# Shaping a minibinder for a YCII-related protein

Target, a YCII-related domain-containing protein from Actinomycetota (possibly one domain of it): MAKYLIYFNQQWVGEHSQEWFLSRVAPSMAVIDAMKEAGVYVFAGGLEEGGPVFAADATSGTVRITDGPFAETAEHLGGFTVIDVPDLETAKMWAGRQAEGCGWPQELRLFGPEPDLGD

Starting 72-residue minibinder: PVYTKEDSVFLWMLAKMAFKRIGKEFKPKPGIDPENISDEQMNKVYSLIMYLIENGKTPEEIAETLKKVYFQ

Backbone model:
Amino acid sequence: MAKYLIYFNQQWVGEHSQEWFLSRVAPSMAVIDAMKEAGVYVFAGGLEEGGPVFAADATSGTVRITDGPFAETAEHLGGFTVIDVPDLETAKMWAGRQAEGCGWPQELRLFGPEPDLGD
Amino acid sequence: PVYTKEDSVFLWMLAKMAFKRIGKEFKPKPGIDPENISDEQMNKVYSLIMYLIENGKTPEEIAETLKKVYFQ
């Protein structure tokens, strides 16, 4: 079993009508329900569209908080789903179903190994 | 049934995206701000959307209901 992040940047959503977004609710619900029924659903989060962003940096030796994103890219994390699955092929299948359900691209990334903390 | 952000954050976000799009075209009623809607108010919007889906309403019918309830 390994944890994967299925995520999208807000810019990948595209421009659509309210009716289009409403049309994605039922298909997306079916995917989330299927993840839960399969026992692979861990957690999902959505980030505020257009919400304020702050950067924190202490590499100078002092903590600085600044307005706006730290990164050089214009793309921003929009949302994500964490799944726990047996293998990469299963993870790819769920990423595909998520992309079909919501109607915009998703990326799939493997979580780093979990430290052995003695449970 | 009452639906909240905790039931499915992803679906709650889809509903919010739709509501904000309506707010770009239609003037909200007093006390409604689609760009800065509280989680509590958005839970009510989301619950209405989910109720209408469960009752077989189309995306167009749902959008019309949201316009009548929350917009001028």

The site includes a helical face bearing target Phe21, Leu22, Val25 and Met29, neighbouring strands bearing target Phe8, Gly45 and Phe80, and loops bearing target Glu48, Glu49 and Trp104. Every structure and outcome here is a computed prediction, with no binding measured.

Each round modifies the incumbent, the best design so far. Residues belong to the binder unless introduced as the target's.

## Round 1

Q: Ala63, in helix 3, touches target Glu19. Would p.Ala63Ile outcompete the starting design?

A: No, it is predicted to lose. Ile63 also reaches target Gln18 and Leu22, but its branched bulk may fit poorly here.

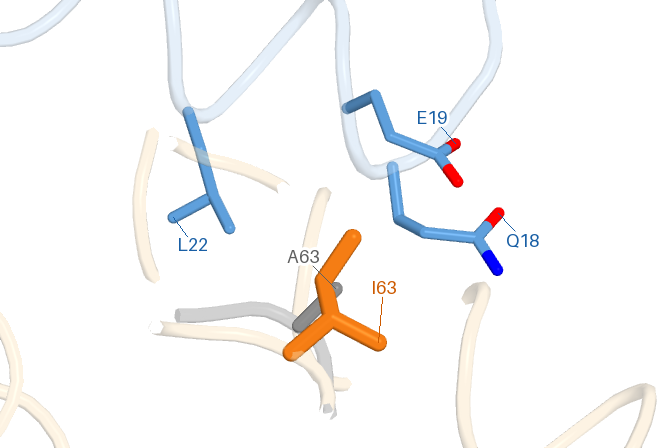
Position 63 with p.Ala63Ile (old side chain gray, new orange) beside target Gln18, Glu19 and Leu22 (blue). Only one of the repeated predictions is pictured each time, with dashes for its possible hydrogen bonds; a bond that most other predictions lack is treated as absent in the text.

## Round 2

Q: In helix 1, Leu14 meets target Arg24, Val25 and Trp104, and Ile22 meets target Gln18. Ile49, in helix 2, touches target Leu22. Does p.Leu14Met + p.Ile22Phe + p.Ile49Arg affect binding?

A: It seems to: predicted binding weakens sharply, and the binder cannot be placed reliably. A charge beside target Leu22 could be costly, but no single replacement can be blamed.

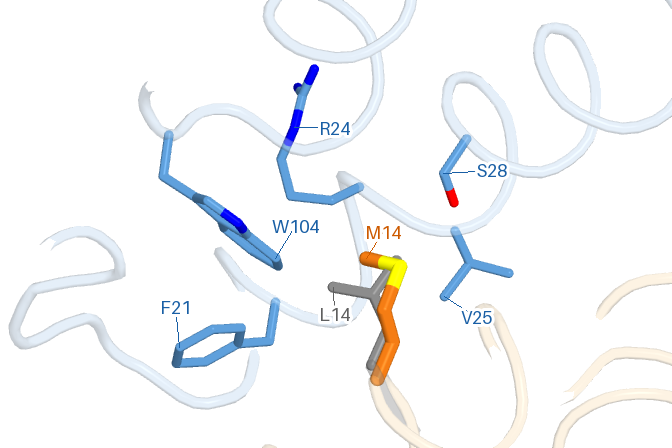
Replacement p.Leu14Met with target Arg24, Val25 and Trp104.

## Round 3

Q: p.Leu14Trp enlarges the leucine lying against target Arg24, Val25 and Trp104. Which binds more tightly, variant or incumbent?

A: The incumbent is predicted to. Trp14 trades target Val25 for Ser28 and Cys102, while the binder's Phe10 loses target Trp104. The large ring may crowd its neighbour.

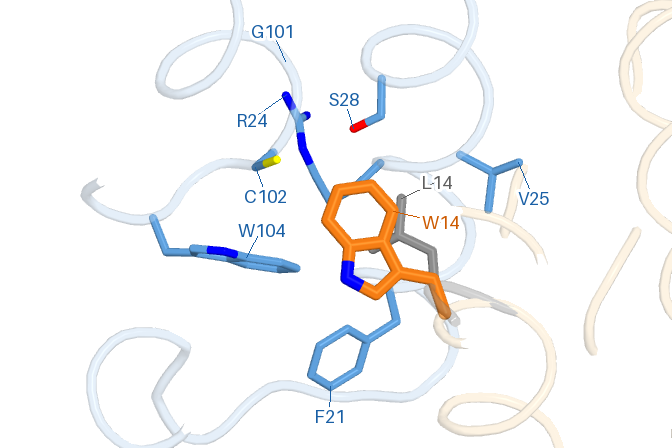
Replacement p.Leu14Trp with target Arg24, Ser28, Cys102 and Trp104.

## Round 4

Q: Pro59, in helix 3, rests against target Glu19, Leu22 and Ser23. Does p.Pro59Lys hold on more tightly?

A: Seemingly not; its modelled grip loosens greatly. Lys59 loses target Leu22, and the binder's Glu60 sits close to target Glu19. Lost packing and repulsion between these acids may both contribute.

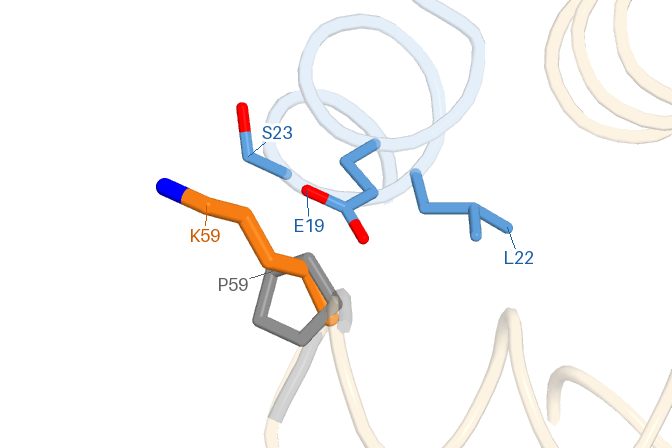
Replacement p.Pro59Lys with target Glu19, Leu22 and Ser23.

## Round 5

Q: Met13, in helix 1, covers target Gly46. What is p.Met13Phe likely to do?

A: Likely nothing to predicted binding. The ring meets target Gln10 and Trp104 instead, perhaps an even exchange, and Met13 stays.

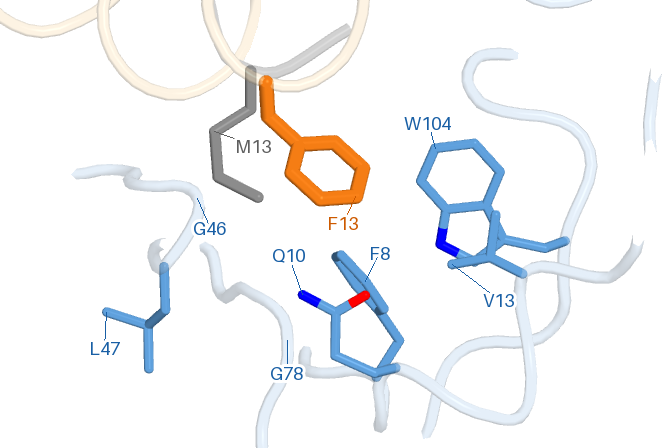
Replacement p.Met13Phe with target Gln10, Gly46 and Trp104.

## Round 6

Q: Leu11, in helix 1, contacts target Val25, Ser28 and Met29. Would p.Leu11Pro outcompete the incumbent?

A: Yes, by a wide predicted margin, and it becomes the incumbent. Pro11 keeps target Ser28 and Met29. The binder's Phe10 shifts from target Ser28, Cys102 and Trp104 to target Ala44, Phe80 and Gln98. A compact residue may let the helix settle better, and proline is often tolerated in a helix's first turn.

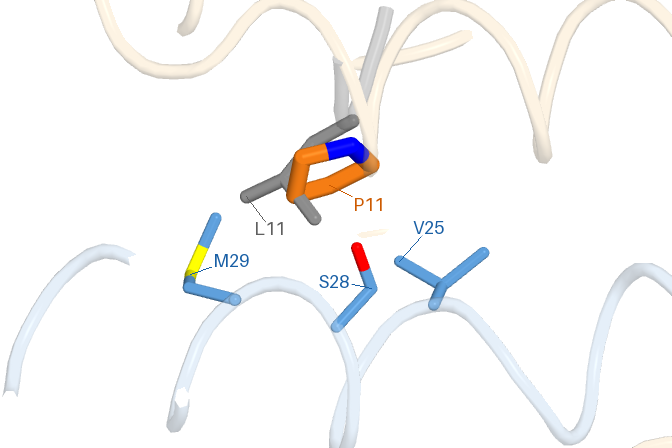
Replacement p.Leu11Pro with target Val25, Ser28 and Met29.

## Round 7

Q: Leu14 touches target Arg24, Val25 and Trp104; Lys16, in helix 1, forms a salt bridge with target Glu48; Ala63 meets target Glu19. Does p.Leu14Tyr + p.Lys16Tyr + p.Ala63Leu affect binding?

A: It seems to: modelled binding is far weaker. Tyr14 makes the same contacts as Trp14 did, Tyr16 swaps the salt bridge for a hydrogen bond and packing, and Leu63 adds target Gln18. Crowding or the lost charge pair could be responsible.

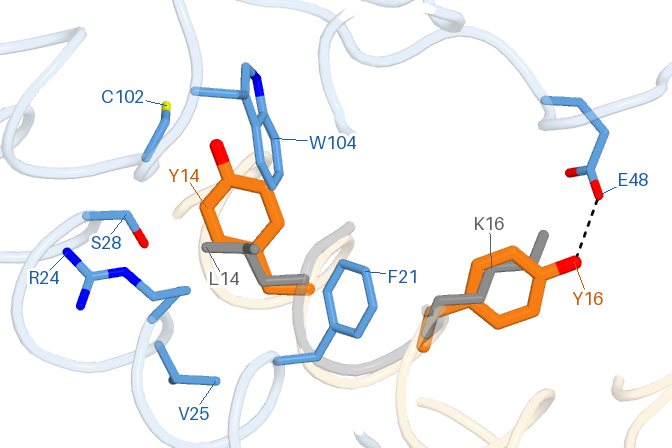
Replacements p.Leu14Tyr + p.Lys16Tyr with target Arg24, Glu48 and Trp104.

## Round 8

Q: Ile49 leans on target Leu22. Which binds more tightly, p.Ile49Tyr or the incumbent?

A: The incumbent, by far, in the prediction. Tyr49 hydrogen-bonds to the backbone of target Leu22 and adds target Val25. However, Asp7 loses its backbone hydrogen bond to target Lys36, and Pro11 loses target Ser28, suggesting that the ring unseats the binder elsewhere.

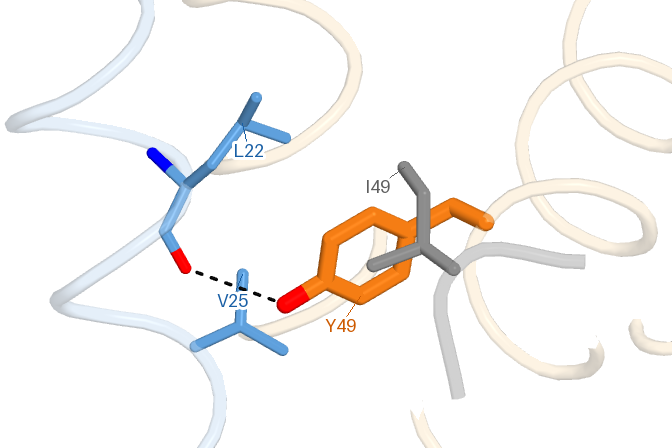
Replacement p.Ile49Tyr with target Leu22 and Val25.

## Round 9

Q: Pro11 sits against target Ser28 and Met29. Does p.Pro11Gly hold on more tightly?

A: Seemingly not; its predicted grip stays similar, and Pro11 remains. Glycine only grazes the target, so proline's earlier benefit probably came from removing leucine's bulk.

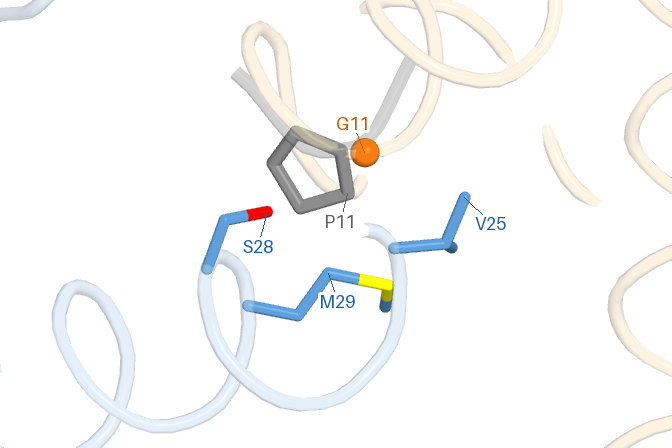
Replacement p.Pro11Gly with target Val25, Ser28 and Met29.

## Round 10

Q: Leu66, in helix 3, just brushes target Leu22. What is p.Leu66Met likely to do?

A: No change in binding is expected. Met66 makes fuller contact with that leucine, apparently to little benefit, and is not kept.

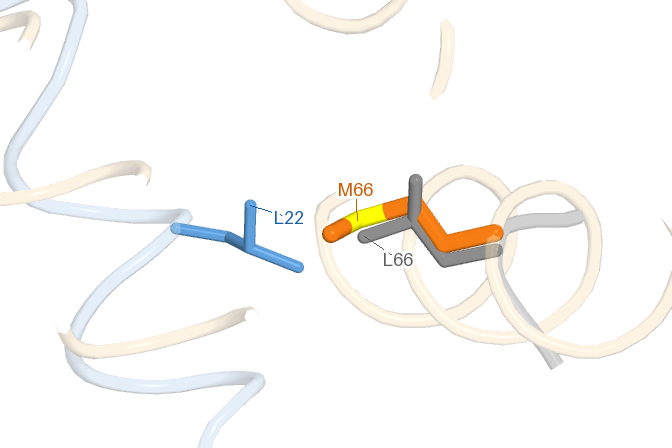
Replacement p.Leu66Met with target Leu22.

## Round 11

Q: Ile22 contacts target Gln18, which helix 1's Glu25 skims, and Pro59 now meets target Glu19 and Ser23. Would p.Ile22Glu + p.Glu25Gln + p.Pro59Ile outcompete the incumbent?

A: No, it is predicted to lose heavily. Positions 22 and 25 keep their contacts and Ile59 adds target Leu22, but Phe10 loses target Ala44 and Phe80. Removing the rigid proline may matter, though that is not isolated here.

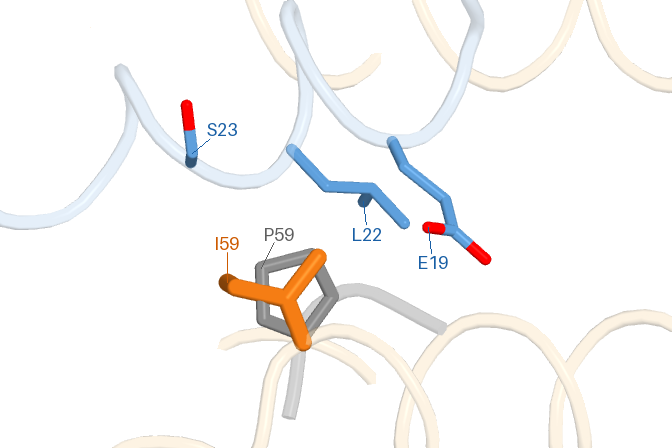
Replacement p.Pro59Ile with target Glu19, Leu22 and Ser23.

## Round 12

Q: Met17, in helix 1, lies against target Phe21. Does p.Met17Ala affect binding?

A: It doesn't appear to in the prediction, so Met17 stays. Alanine still reaches that ring, suggesting a long side chain is unnecessary.

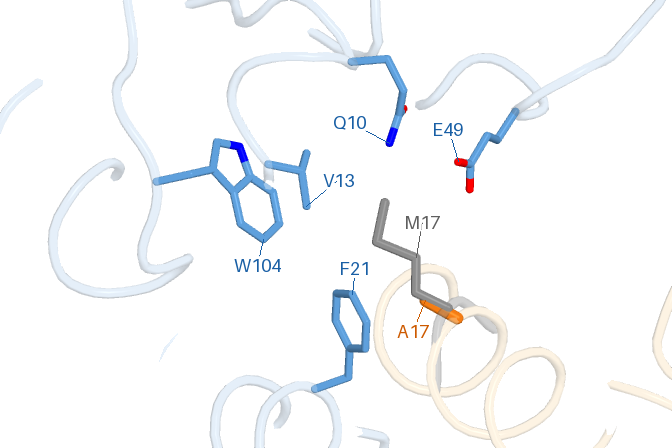
Replacement p.Met17Ala with target Val13, Phe21 and Trp104.

## Round 13

Q: Val9, in helix 1, touches target Ala44 and Gly45; Pro11 meets target Ser28 and Met29; Leu66 grazes target Leu22. Which binds more tightly, p.Val9Phe + p.Pro11Tyr + p.Leu66Phe or the incumbent?

A: The incumbent, by a large computed margin. Phe9 adds target Gly46, Tyr11 hydrogen-bonds to the backbone of target Met29, and Phe66 finds no lasting partner on the target. Renewed bulk at 11 is a plausible but unproven cause.

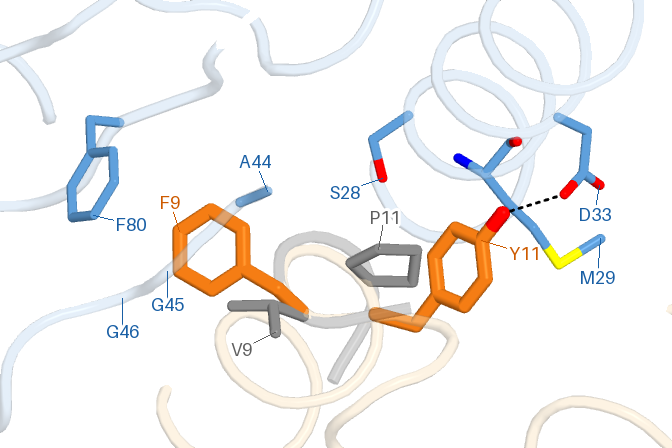
Replacements p.Val9Phe + p.Pro11Tyr with target Ser28, Met29, Ala44 and Gly45.

## Round 14

Q: Leu14 still contacts target Arg24, Val25 and Trp104. Does p.Leu14Ile hold on more tightly?

A: Seemingly yes: predicted binding improves, and it becomes the incumbent. Ile14 keeps those partners and adds target Phe21 and Cys102. Branching nearer the backbone probably suits this largely nonpolar patch without adding volume.

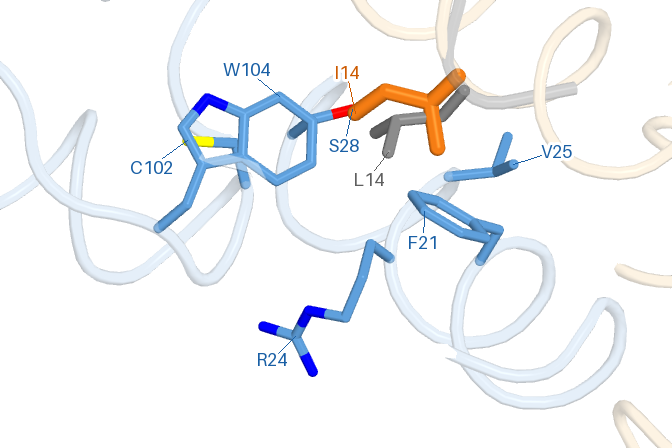
Replacement p.Leu14Ile with target Phe21, Val25, Cys102 and Trp104.

## Round 15

Q: Glu25 scarcely reaches target Gln18. What is p.Glu25Leu likely to do?

A: Likely nothing to modelled binding, so Glu25 stays. Leucine's contact is equally faint, suggesting a peripheral position.

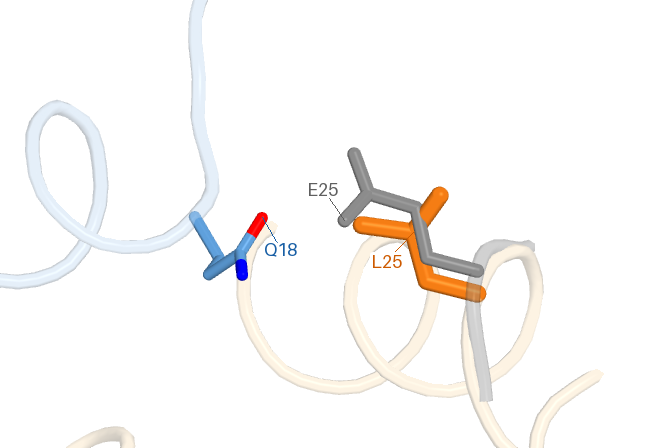
Replacement p.Glu25Leu with target Gln18.

## Round 16

Q: Glu25 skims target Gln18, Ile49 touches target Leu22, and Ala63 meets target Glu19. Would p.Glu25Asp + p.Ile49Phe + p.Ala63Ser outcompete the incumbent?

A: No, it is expected to fall far behind. Contacts at 25 and 63 persist, while Phe49 gains target Val25 and the binder's Ile53 loses it. As with Tyr49, a ring may intrude, though the other replacements could contribute.

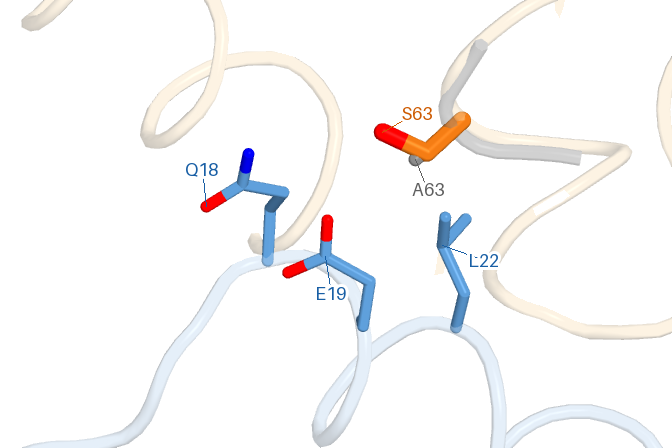
Replacement p.Ala63Ser with target Gln18, Glu19 and Leu22.

## Round 17

Q: Glu60, in helix 3, rests against target Glu19. Does p.Glu60His affect binding?

A: It isn't predicted to, and Glu60 stays. His60 hydrogen-bonds to target Glu19, but Ala63 loses contact with that residue, perhaps cancelling the gain.

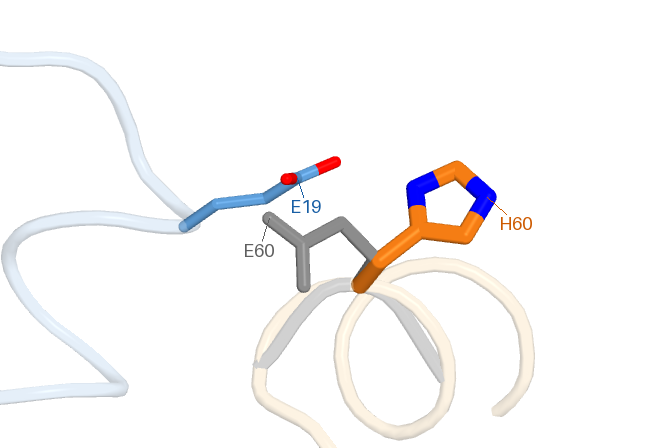
Replacement p.Glu60His with target Glu19.

## Round 18

Q: Phe10, in helix 1, contacts target Phe8, Ile32, Phe80 and Gln98; loop residue Phe26 brushes target Gln18; Glu60 meets target Glu19. Which binds more tightly, p.Phe10His + p.Phe26Tyr + p.Glu60Gly or the incumbent?

A: Neither; they are modelled as equivalent, and the incumbent stands. His10 keeps target Phe80 and hydrogen-bonds to target Gln98, possibly offsetting lost packing. Tyr26 and Gly60 make little or no contact.

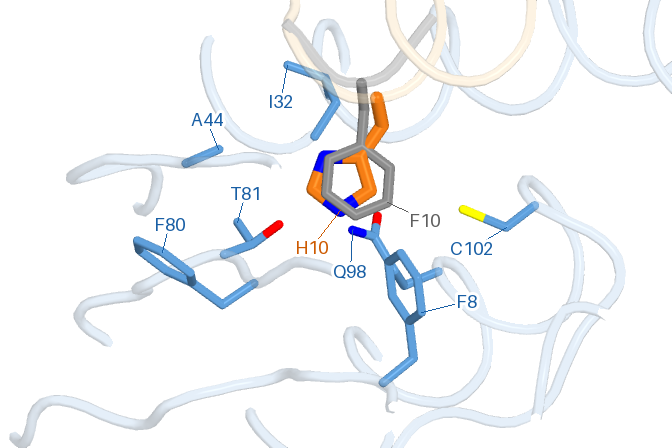
Replacement p.Phe10His with target Phe8, Ile32, Phe80 and Gln98.

## Round 19

Q: Val9 touches target Ala44 and Gly45, and Phe10 meets target Phe8, Ile32, Phe80 and Gln98. Lys20, in helix 1, pairs with target Glu48 and hydrogen-bonds to the backbone of target Glu49. Does p.Val9Pro + p.Phe10Ile + p.Lys20Arg hold on more tightly?

A: Seemingly yes: its predicted grip tightens, and all three replacements are kept. Pro9 retains valine's partners, Ile10 lightly brushes many target residues, and Arg20 forms a salt bridge with target Glu49. A firmer helix start or better charge pairing might help, but the effects cannot be separated.

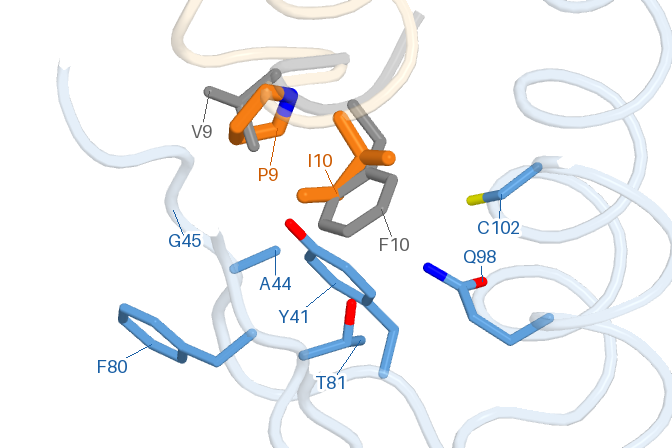
Replacements p.Val9Pro + p.Phe10Ile with target Ala44, Gly45, Phe80 and Gln98.

## What this target wants

The best design carries p.Val9Pro + p.Phe10Ile + p.Leu11Pro + p.Leu14Ile + p.Lys20Arg. Its interface is confidently modelled, and it is predicted to bind far better than the start.

Final sequence: PVYTKEDSPIPWMIAKMAFRRIGKEFKPKPGIDPENISDEQMNKVYSLIMYLIENGKTPEEIAETLKKVYFQ

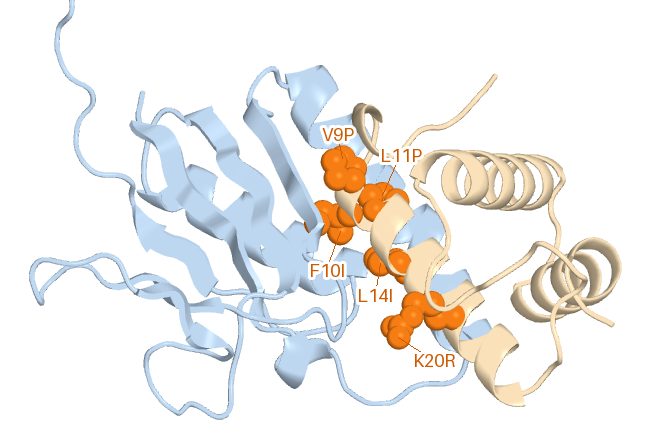
The final complex, with the target pale blue, the binder pale orange and changed side chains as orange spheres.

On helix 1, the predictions favor proline or glycine at 11, beside target Ser28 and Met29, and isoleucine at 14, against target Phe21, Val25 and Trp104. Pro9, Ile10 and Arg20 are supported only as a set. Positive side chains at 16, 20 and 21 complement target Glu48 and Glu49.

Around target Glu19 and Leu22, the predictions favor keeping aliphatic Ile49, rigid Pro59 and small Ala63. Positions 13, 17, 25, 60 and 66 tolerate the single replacements tried.

They disfavor bulk at 11, large rings at 14 or 49, lysine at 59 and isoleucine at 63. On this surface, a side chain's fit appears to matter more than how many target residues it reaches.